Interviewer: What surface does the binder cover?

Designer: Mainly adjacent helices and their connecting loop on a four-helix bundle copper-binding protein from Micrococcaceae, where nonpolar side chains lie between charged ones. All structures and binding outcomes here come from computation, and none is measured.

Interviewer: The target is: MNSRNIEQSEYDGTSVGETMSTTRSMMAAHPDGEPSLGQAMTACIEAAFSCAQASDACADACMAEETVAELRKCIRLNLDCAELCVTTGRFLSRLTDVDGNLLKTILMACRDFCTTSAIENEKHAETYPSCRIAAEECRRCEQACQDLLPRPF

The starting minibinder is: NEERIEEVIDRLRRAIDDLEAKQERDARDPDASAAQIRENARIYRILMKLLRMMLRLRRLLRQDS

Computed backbone of the complex, before any changes:
Amino acid sequence: MNSRNIEQSEYDGTSVGETMSTTRSMMAAHPDGEPSLGQAMTACIEAAFSCAQASDACADACMAEETVAELRKCIRLNLDCAELCVTTGRFLSRLTDVDGNLLKTILMACRDFCTTSAIENEKHAETYPSCRIAAEECRRCEQACQDLLPRPF
Amino acid sequence: NEERIEEVIDRLRRAIDDLEAKQERDARDPDASAAQIRENARIYRILMKLLRMMLRLRRLLRQDS
């Protein structure tokens, strides 16, 4: 587990100590790790898994609402977005011999799915906090995919 | 947007077609790498899943017209 205790903070007392996420640590350790891609790739992997978890939780929260009949499309999109984002995060985590054109195609799929899911969740965000949170995660994942797309692979 | 989704579907179909052709070649090649065959099978499953999901997304968008 990555915690504040890998290294002591470089700063006195009031600083939040540095933590290195598991994703960042694994990227740094990988023999095929590419330093110029490391931050963008780490952000995308983390955004994808975070979006997947938020989307699953949002679909479940929507199923618990008395107004569930009005949320059927939102539930479907959140479930599908969760599965797609998990698939994307797992693909990006396996870097050995990555085909760049394949990578771009997968990122485009994830980006465009997250765009659509975000739009649907945003329609419900003022009424349902889970939809607001899921929309924010979908937008973060959309942006992370978009930031990674123009990089050379 | 449906136009971007169509582009992704087209890219996925082409990638799947290319991989199926490679799988057929490898099946007839006694020197084909077992590791590469396994990796291509994994990628094939990912691409098929993504295509299925993008097709479902397209269907949902068309129902909202």

Each variant alters the template, the best design so far. What about arginine in place of binder Ile46?

Designer: Ile46 grazes target Thr87, Phe91 and Ile106. Predicted affinity decreases. The arginine meets Phe91 and pairs with target Asp97, but may be repelled by target Arg94.

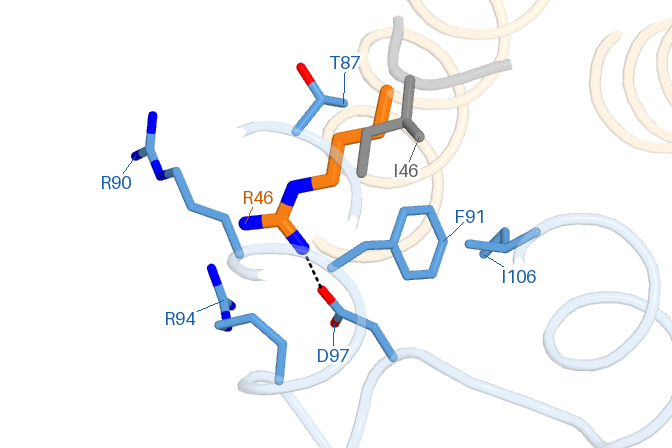
Arginine in place of Ile46 near Phe91, Arg94 and Asp97, with the old side chain gray, the new orange and target residues blue. Throughout, dashed lines are the polar contacts of just the one model drawn; the text counts only contacts that most of the models share.

Interviewer: Alanine in place of Asp17?

Designer: Asp17 has no lasting target contact. The substitution is predicted to be neutral, probably because alanine has none either.

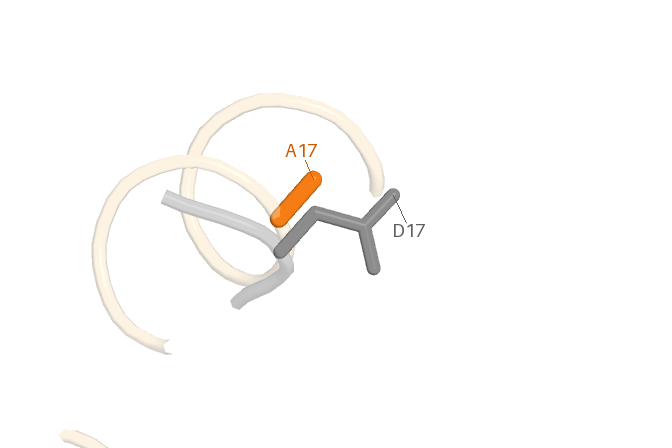
Alanine in place of Asp17, with no target residue nearby.

Interviewer: Leucine in place of Val8, aspartate in place of Arg42 and serine in place of Lys49?

Designer: Val8 touches target Met108 and Ala109, Arg42 lies against Arg94, and Lys49 bonds with target Glu83 and Thr87. This variant is expected to be a much weaker binder. Leucine keeps valine's contacts, but the shorter aspartate and serine largely lose theirs, which may explain the drop.

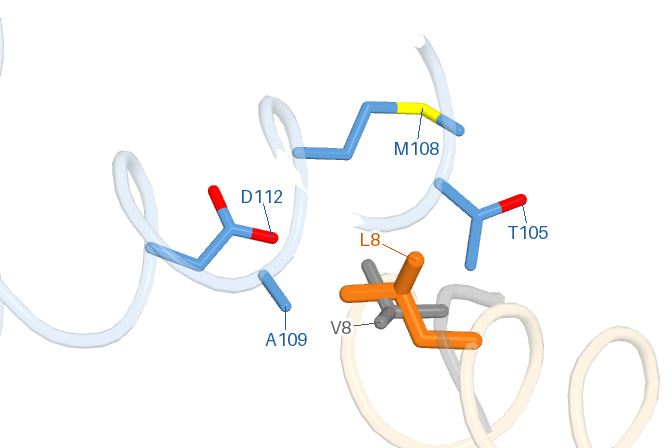
Leucine in place of Val8, beside Met108 and Ala109.

Interviewer: Glutamine in place of Ile5 and phenylalanine in place of Met53?

Designer: Ile5 skims target Asp112 and Thr116, while Met53 rests on target Asp80, Glu83 and Leu84. The pair is predicted to be deleterious. Both keep the same partners, so the contacts leave this unexplained.

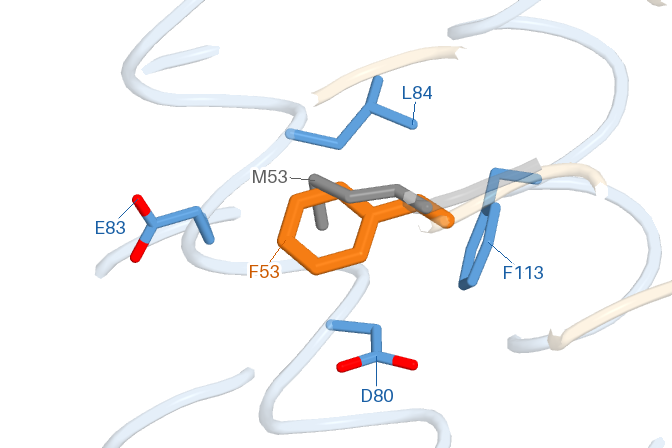
Phenylalanine in place of Met53, beside Asp80, Glu83 and Leu84.

Interviewer: Tryptophan in place of Arg42 and valine in place of Ile46?

Designer: Arg42 faces the like charge of target Arg94, and Ile46 makes only glancing contact. This variant is predicted to bind more tightly and becomes the template. Tryptophan spreads over target Arg90, Phe91 and Arg94, and valine settles on Thr87. Better packing and less repulsion may both contribute.

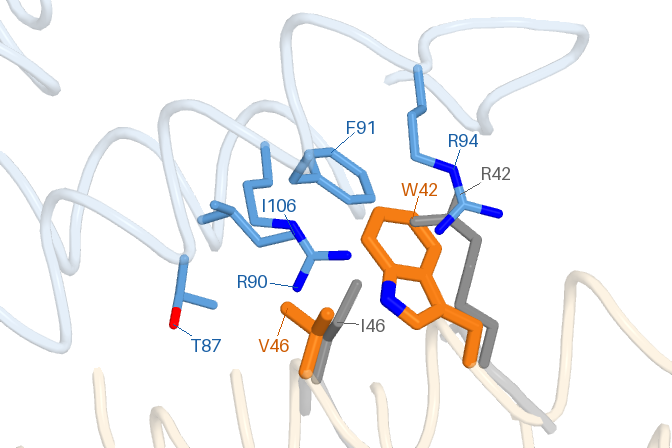
Tryptophan in place of Arg42 and valine in place of Ile46, near Thr87, Arg90, Phe91 and Arg94.

Interviewer: Proline in place of Glu7, leucine in place of Ile43 and isoleucine in place of Arg56?

Designer: Glu7 touches target Met108, Ile43 touches target Leu102, and Arg56 forms a salt bridge with Asp80. Predicted affinity decreases sharply. Leucine shifts to Phe91, the salt bridge disappears, and proline loses contact and may disturb the binder's first helix.

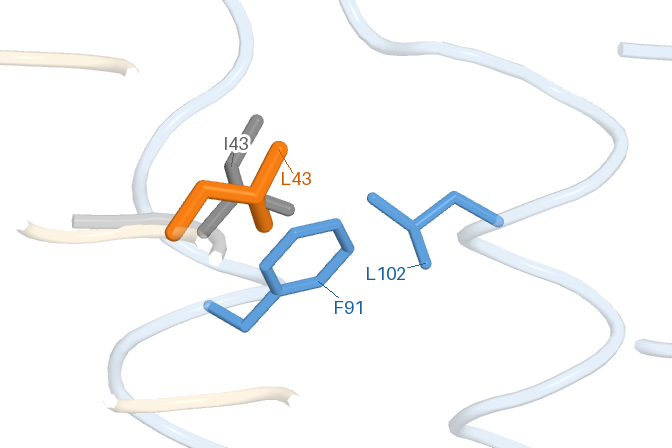
Leucine in place of Ile43, near Phe91 and Leu102.

Interviewer: Isoleucine in place of Lys49?

Designer: Lys49 lies against target Glu83 and Thr87, pairing with the glutamate. The substitution is predicted to be beneficial and is carried forward. Isoleucine covers the same residues, while binder Val46, Leu50 and Met53 gain contacts. Nonpolar packing apparently outweighs the salt bridge.

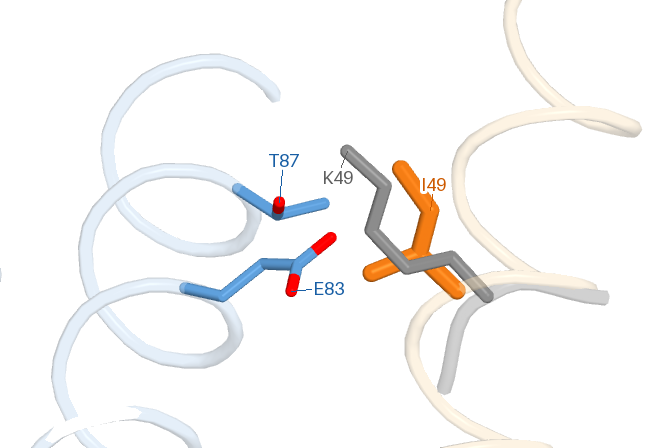
Isoleucine in place of Lys49, beside Glu83 and Thr87.

Interviewer: Aspartate in place of Arg4, threonine in place of Arg11 and tyrosine in place of Trp42?

Designer: Arg4 pairs with target Asp112, Arg11 touches target Thr105 and Met108, and Trp42 covers Arg90 and Arg94. The variant is predicted to bind more weakly. The salt bridge goes, threonine keeps only Thr105 and tyrosine only Arg94, so any of these could be responsible.

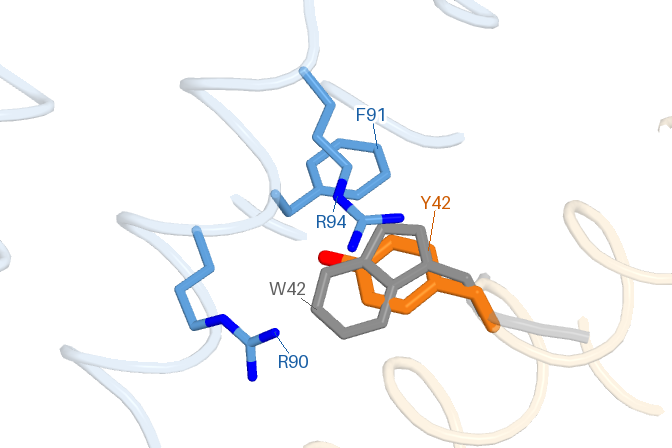
Tyrosine in place of Trp42, near Arg90, Phe91 and Arg94.

Interviewer: Tyrosine in place of Arg4, asparagine in place of Trp42 and glutamine in place of Ile49?

Designer: The originals engage target Asp112, the Arg90 and Arg94 pair, and Glu83 and Thr87, respectively. This is expected to be a far weaker binder. Tyrosine gives up the salt bridge and asparagine loses contact. Glutamine hydrogen-bonds to Glu83, seemingly too little compensation.

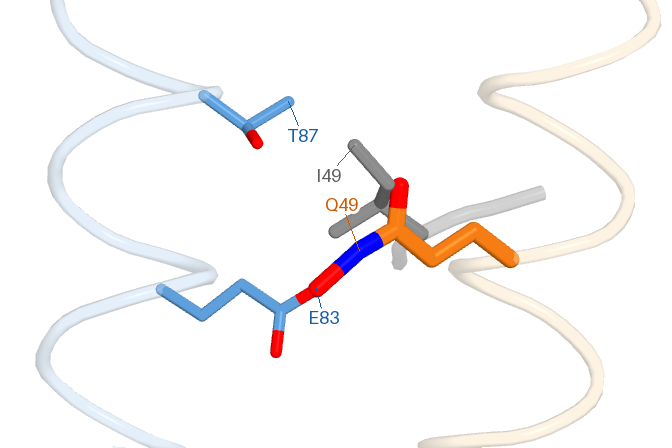
Glutamine in place of Ile49, beside Glu83 and Thr87.

Interviewer: Histidine in place of Tyr44?

Designer: Tyr44 has no consistent partner on the target. Predicted affinity is essentially unchanged, and histidine likewise stays out of the interface.

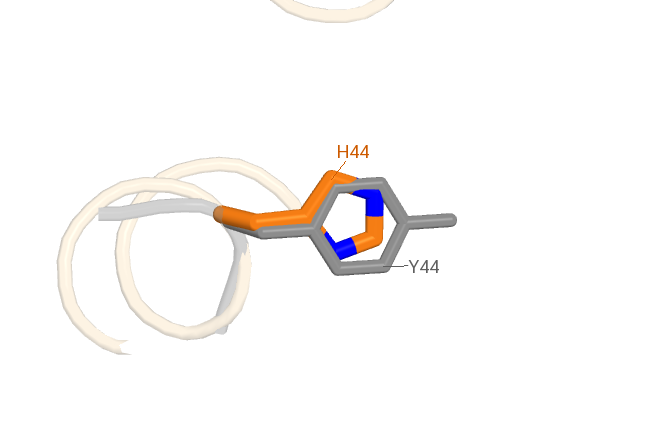
Histidine in place of Tyr44, with no target residue nearby.

Interviewer: Valine in place of Ala15?

Designer: Ala15 just brushes target Leu102. The effect is predicted to be neutral, so the template stands. Valine reaches Thr105, but binder Arg11 stops packing there, perhaps cancelling the gain.

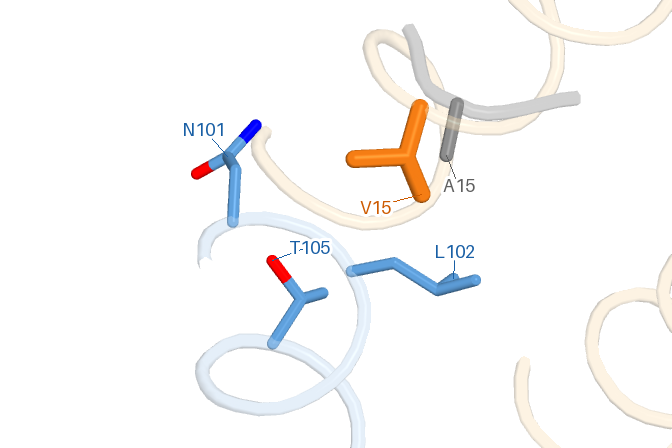
Valine in place of Ala15, near Leu102 and Thr105.

Interviewer: Phenylalanine in place of Leu47 and tyrosine in place of Leu57?

Designer: Leu47 sits on target Leu102 and Ile106, and Leu57 on target Phe113 and Thr116. Together they are predicted to be strongly deleterious. Both rings find new partners, including a hydrogen bond from tyrosine to Thr116, yet binder Ile49 loses Glu83 and Thr87. The added bulk may unseat the helix.

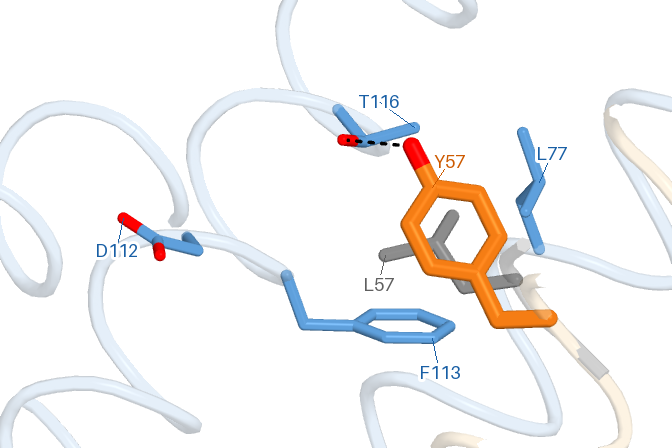
Tyrosine in place of Leu57, near Leu77, Phe113 and Thr116.

Interviewer: Leucine in place of Ala15, lysine in place of Glu39 and threonine in place of Leu50?

Designer: Ala15 scarcely reaches target Leu102, Glu39 pairs with Arg94, and Leu50 touches Leu84, Thr87, Ile106 and Ala109. Predicted affinity increases, making this the template. Leucine covers Leu102 and Thr105, lysine hydrogen-bonds to the target's loop backbone at Thr96 and Asp97, and threonine retains Leu84 and Ile106. The added contacts may help, but no substitution can be credited alone.

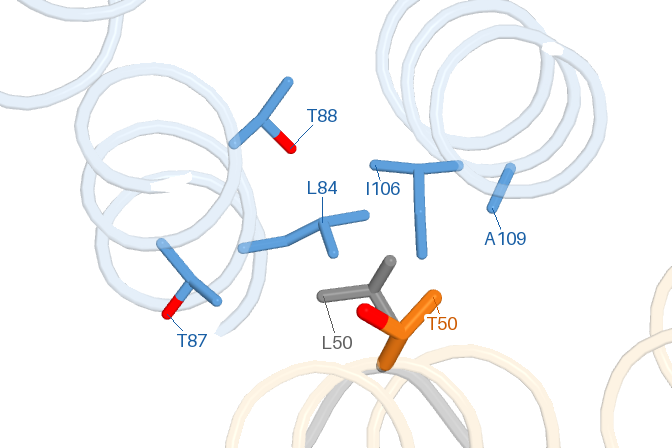
Threonine in place of Leu50, near Leu84 and Ile106.

Interviewer: Proline in place of Ile43 and tyrosine in place of Met53?

Designer: Ile43 rests on target Leu102, and Met53 spans Asp80, Glu83, Leu84 and Phe113. The variant is expected to be a weaker binder. Proline nearly loses contact, tyrosine misses Leu84 and Phe113, and binder Lys39 releases the loop. Helix distortion or a poorly fitting ring could be responsible.

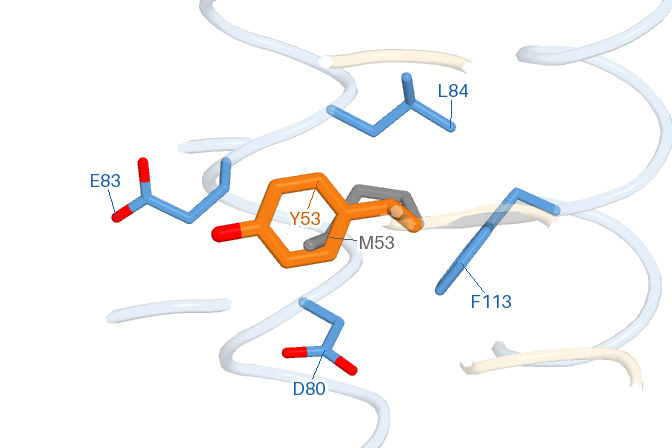
Tyrosine in place of Met53, near Asp80, Glu83, Leu84 and Phe113.

Interviewer: Glutamine in place of Leu15?

Designer: Leu15 covers target Leu102 and Thr105. The variant is predicted to bind about as tightly. Glutamine keeps both contacts and hydrogen-bonds to Thr105 and the target's Asn101 backbone, suggesting this site accepts polar side chains too.

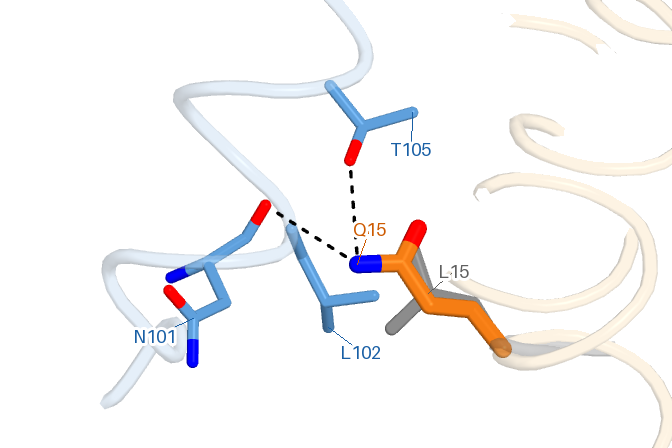
Glutamine in place of Leu15, near Asn101, Leu102 and Thr105.

Interviewer: Lysine in place of Arg11 and phenylalanine in place of Met54?

Designer: Arg11 bonds to target Asn101 and touches Thr105 and Met108, while Met54 touches Ala109. Predicted affinity holds steady. Lysine keeps only Met108 and phenylalanine adds Phe113, so losses and gains may balance.

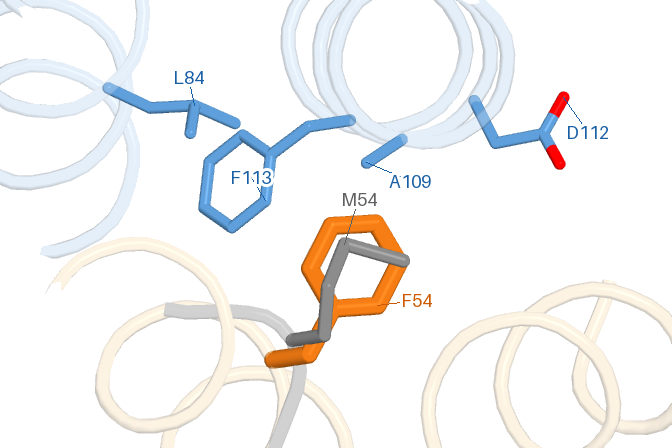
Phenylalanine in place of Met54, near Ala109 and Phe113.

Interviewer: Methionine in place of Arg11?

Designer: The template's arginine still touches target Asn101, Thr105 and Met108. The substitution is predicted to be neutral. Methionine preserves the packing without the Asn101 hydrogen bond, which therefore seems dispensable.

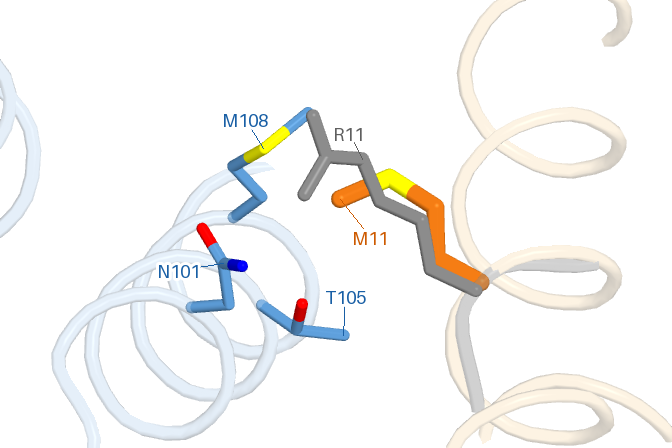
Methionine in place of Arg11, near Asn101, Thr105 and Met108.

Interviewer: Which design comes out best?

Designer: The template carrying Leu15, Lys39, Trp42, Val46, Ile49 and Thr50, which is predicted to bind much more tightly than the start: NEERIEEVIDRLRRLIDDLEAKQERDARDPDASAAQIRKNAWIYRVLMITLRMMLRLRRLLRQDS

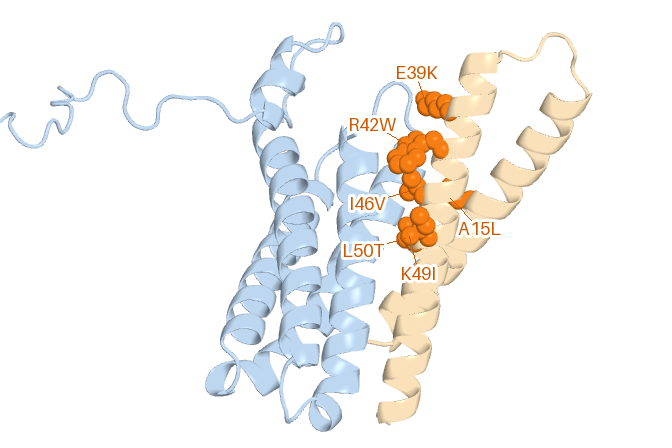
The final complex, with the target pale blue, the binder pale orange and changed side chains as orange spheres.

Interviewer: What does this target want from a binder?

Designer: The predictions favor a largely nonpolar face on the binder's second helix. The clearest evidence is for Ile49 over target Glu83 and Thr87. Combined substitutions support tryptophan at binder position 42 against target Arg90 and Arg94, compact side chains at 46 and 50, and non-aromatic hydrophobic ones at 43, 47, 53 and 57.

Around that face, the best design pairs binder Arg4, Arg56 and Asp64 with target Asp112, Asp80 and Lys73, and Lys39 holds the loop. On the first helix, Val8 and Leu12 add packing, while positions 11 and 15 accept polar or nonpolar side chains.

The predictions disfavor arginine at 46 and, with less certainty because these came in combinations, helical prolines, small polar residues at 42, and rings at 47, 53 or 57.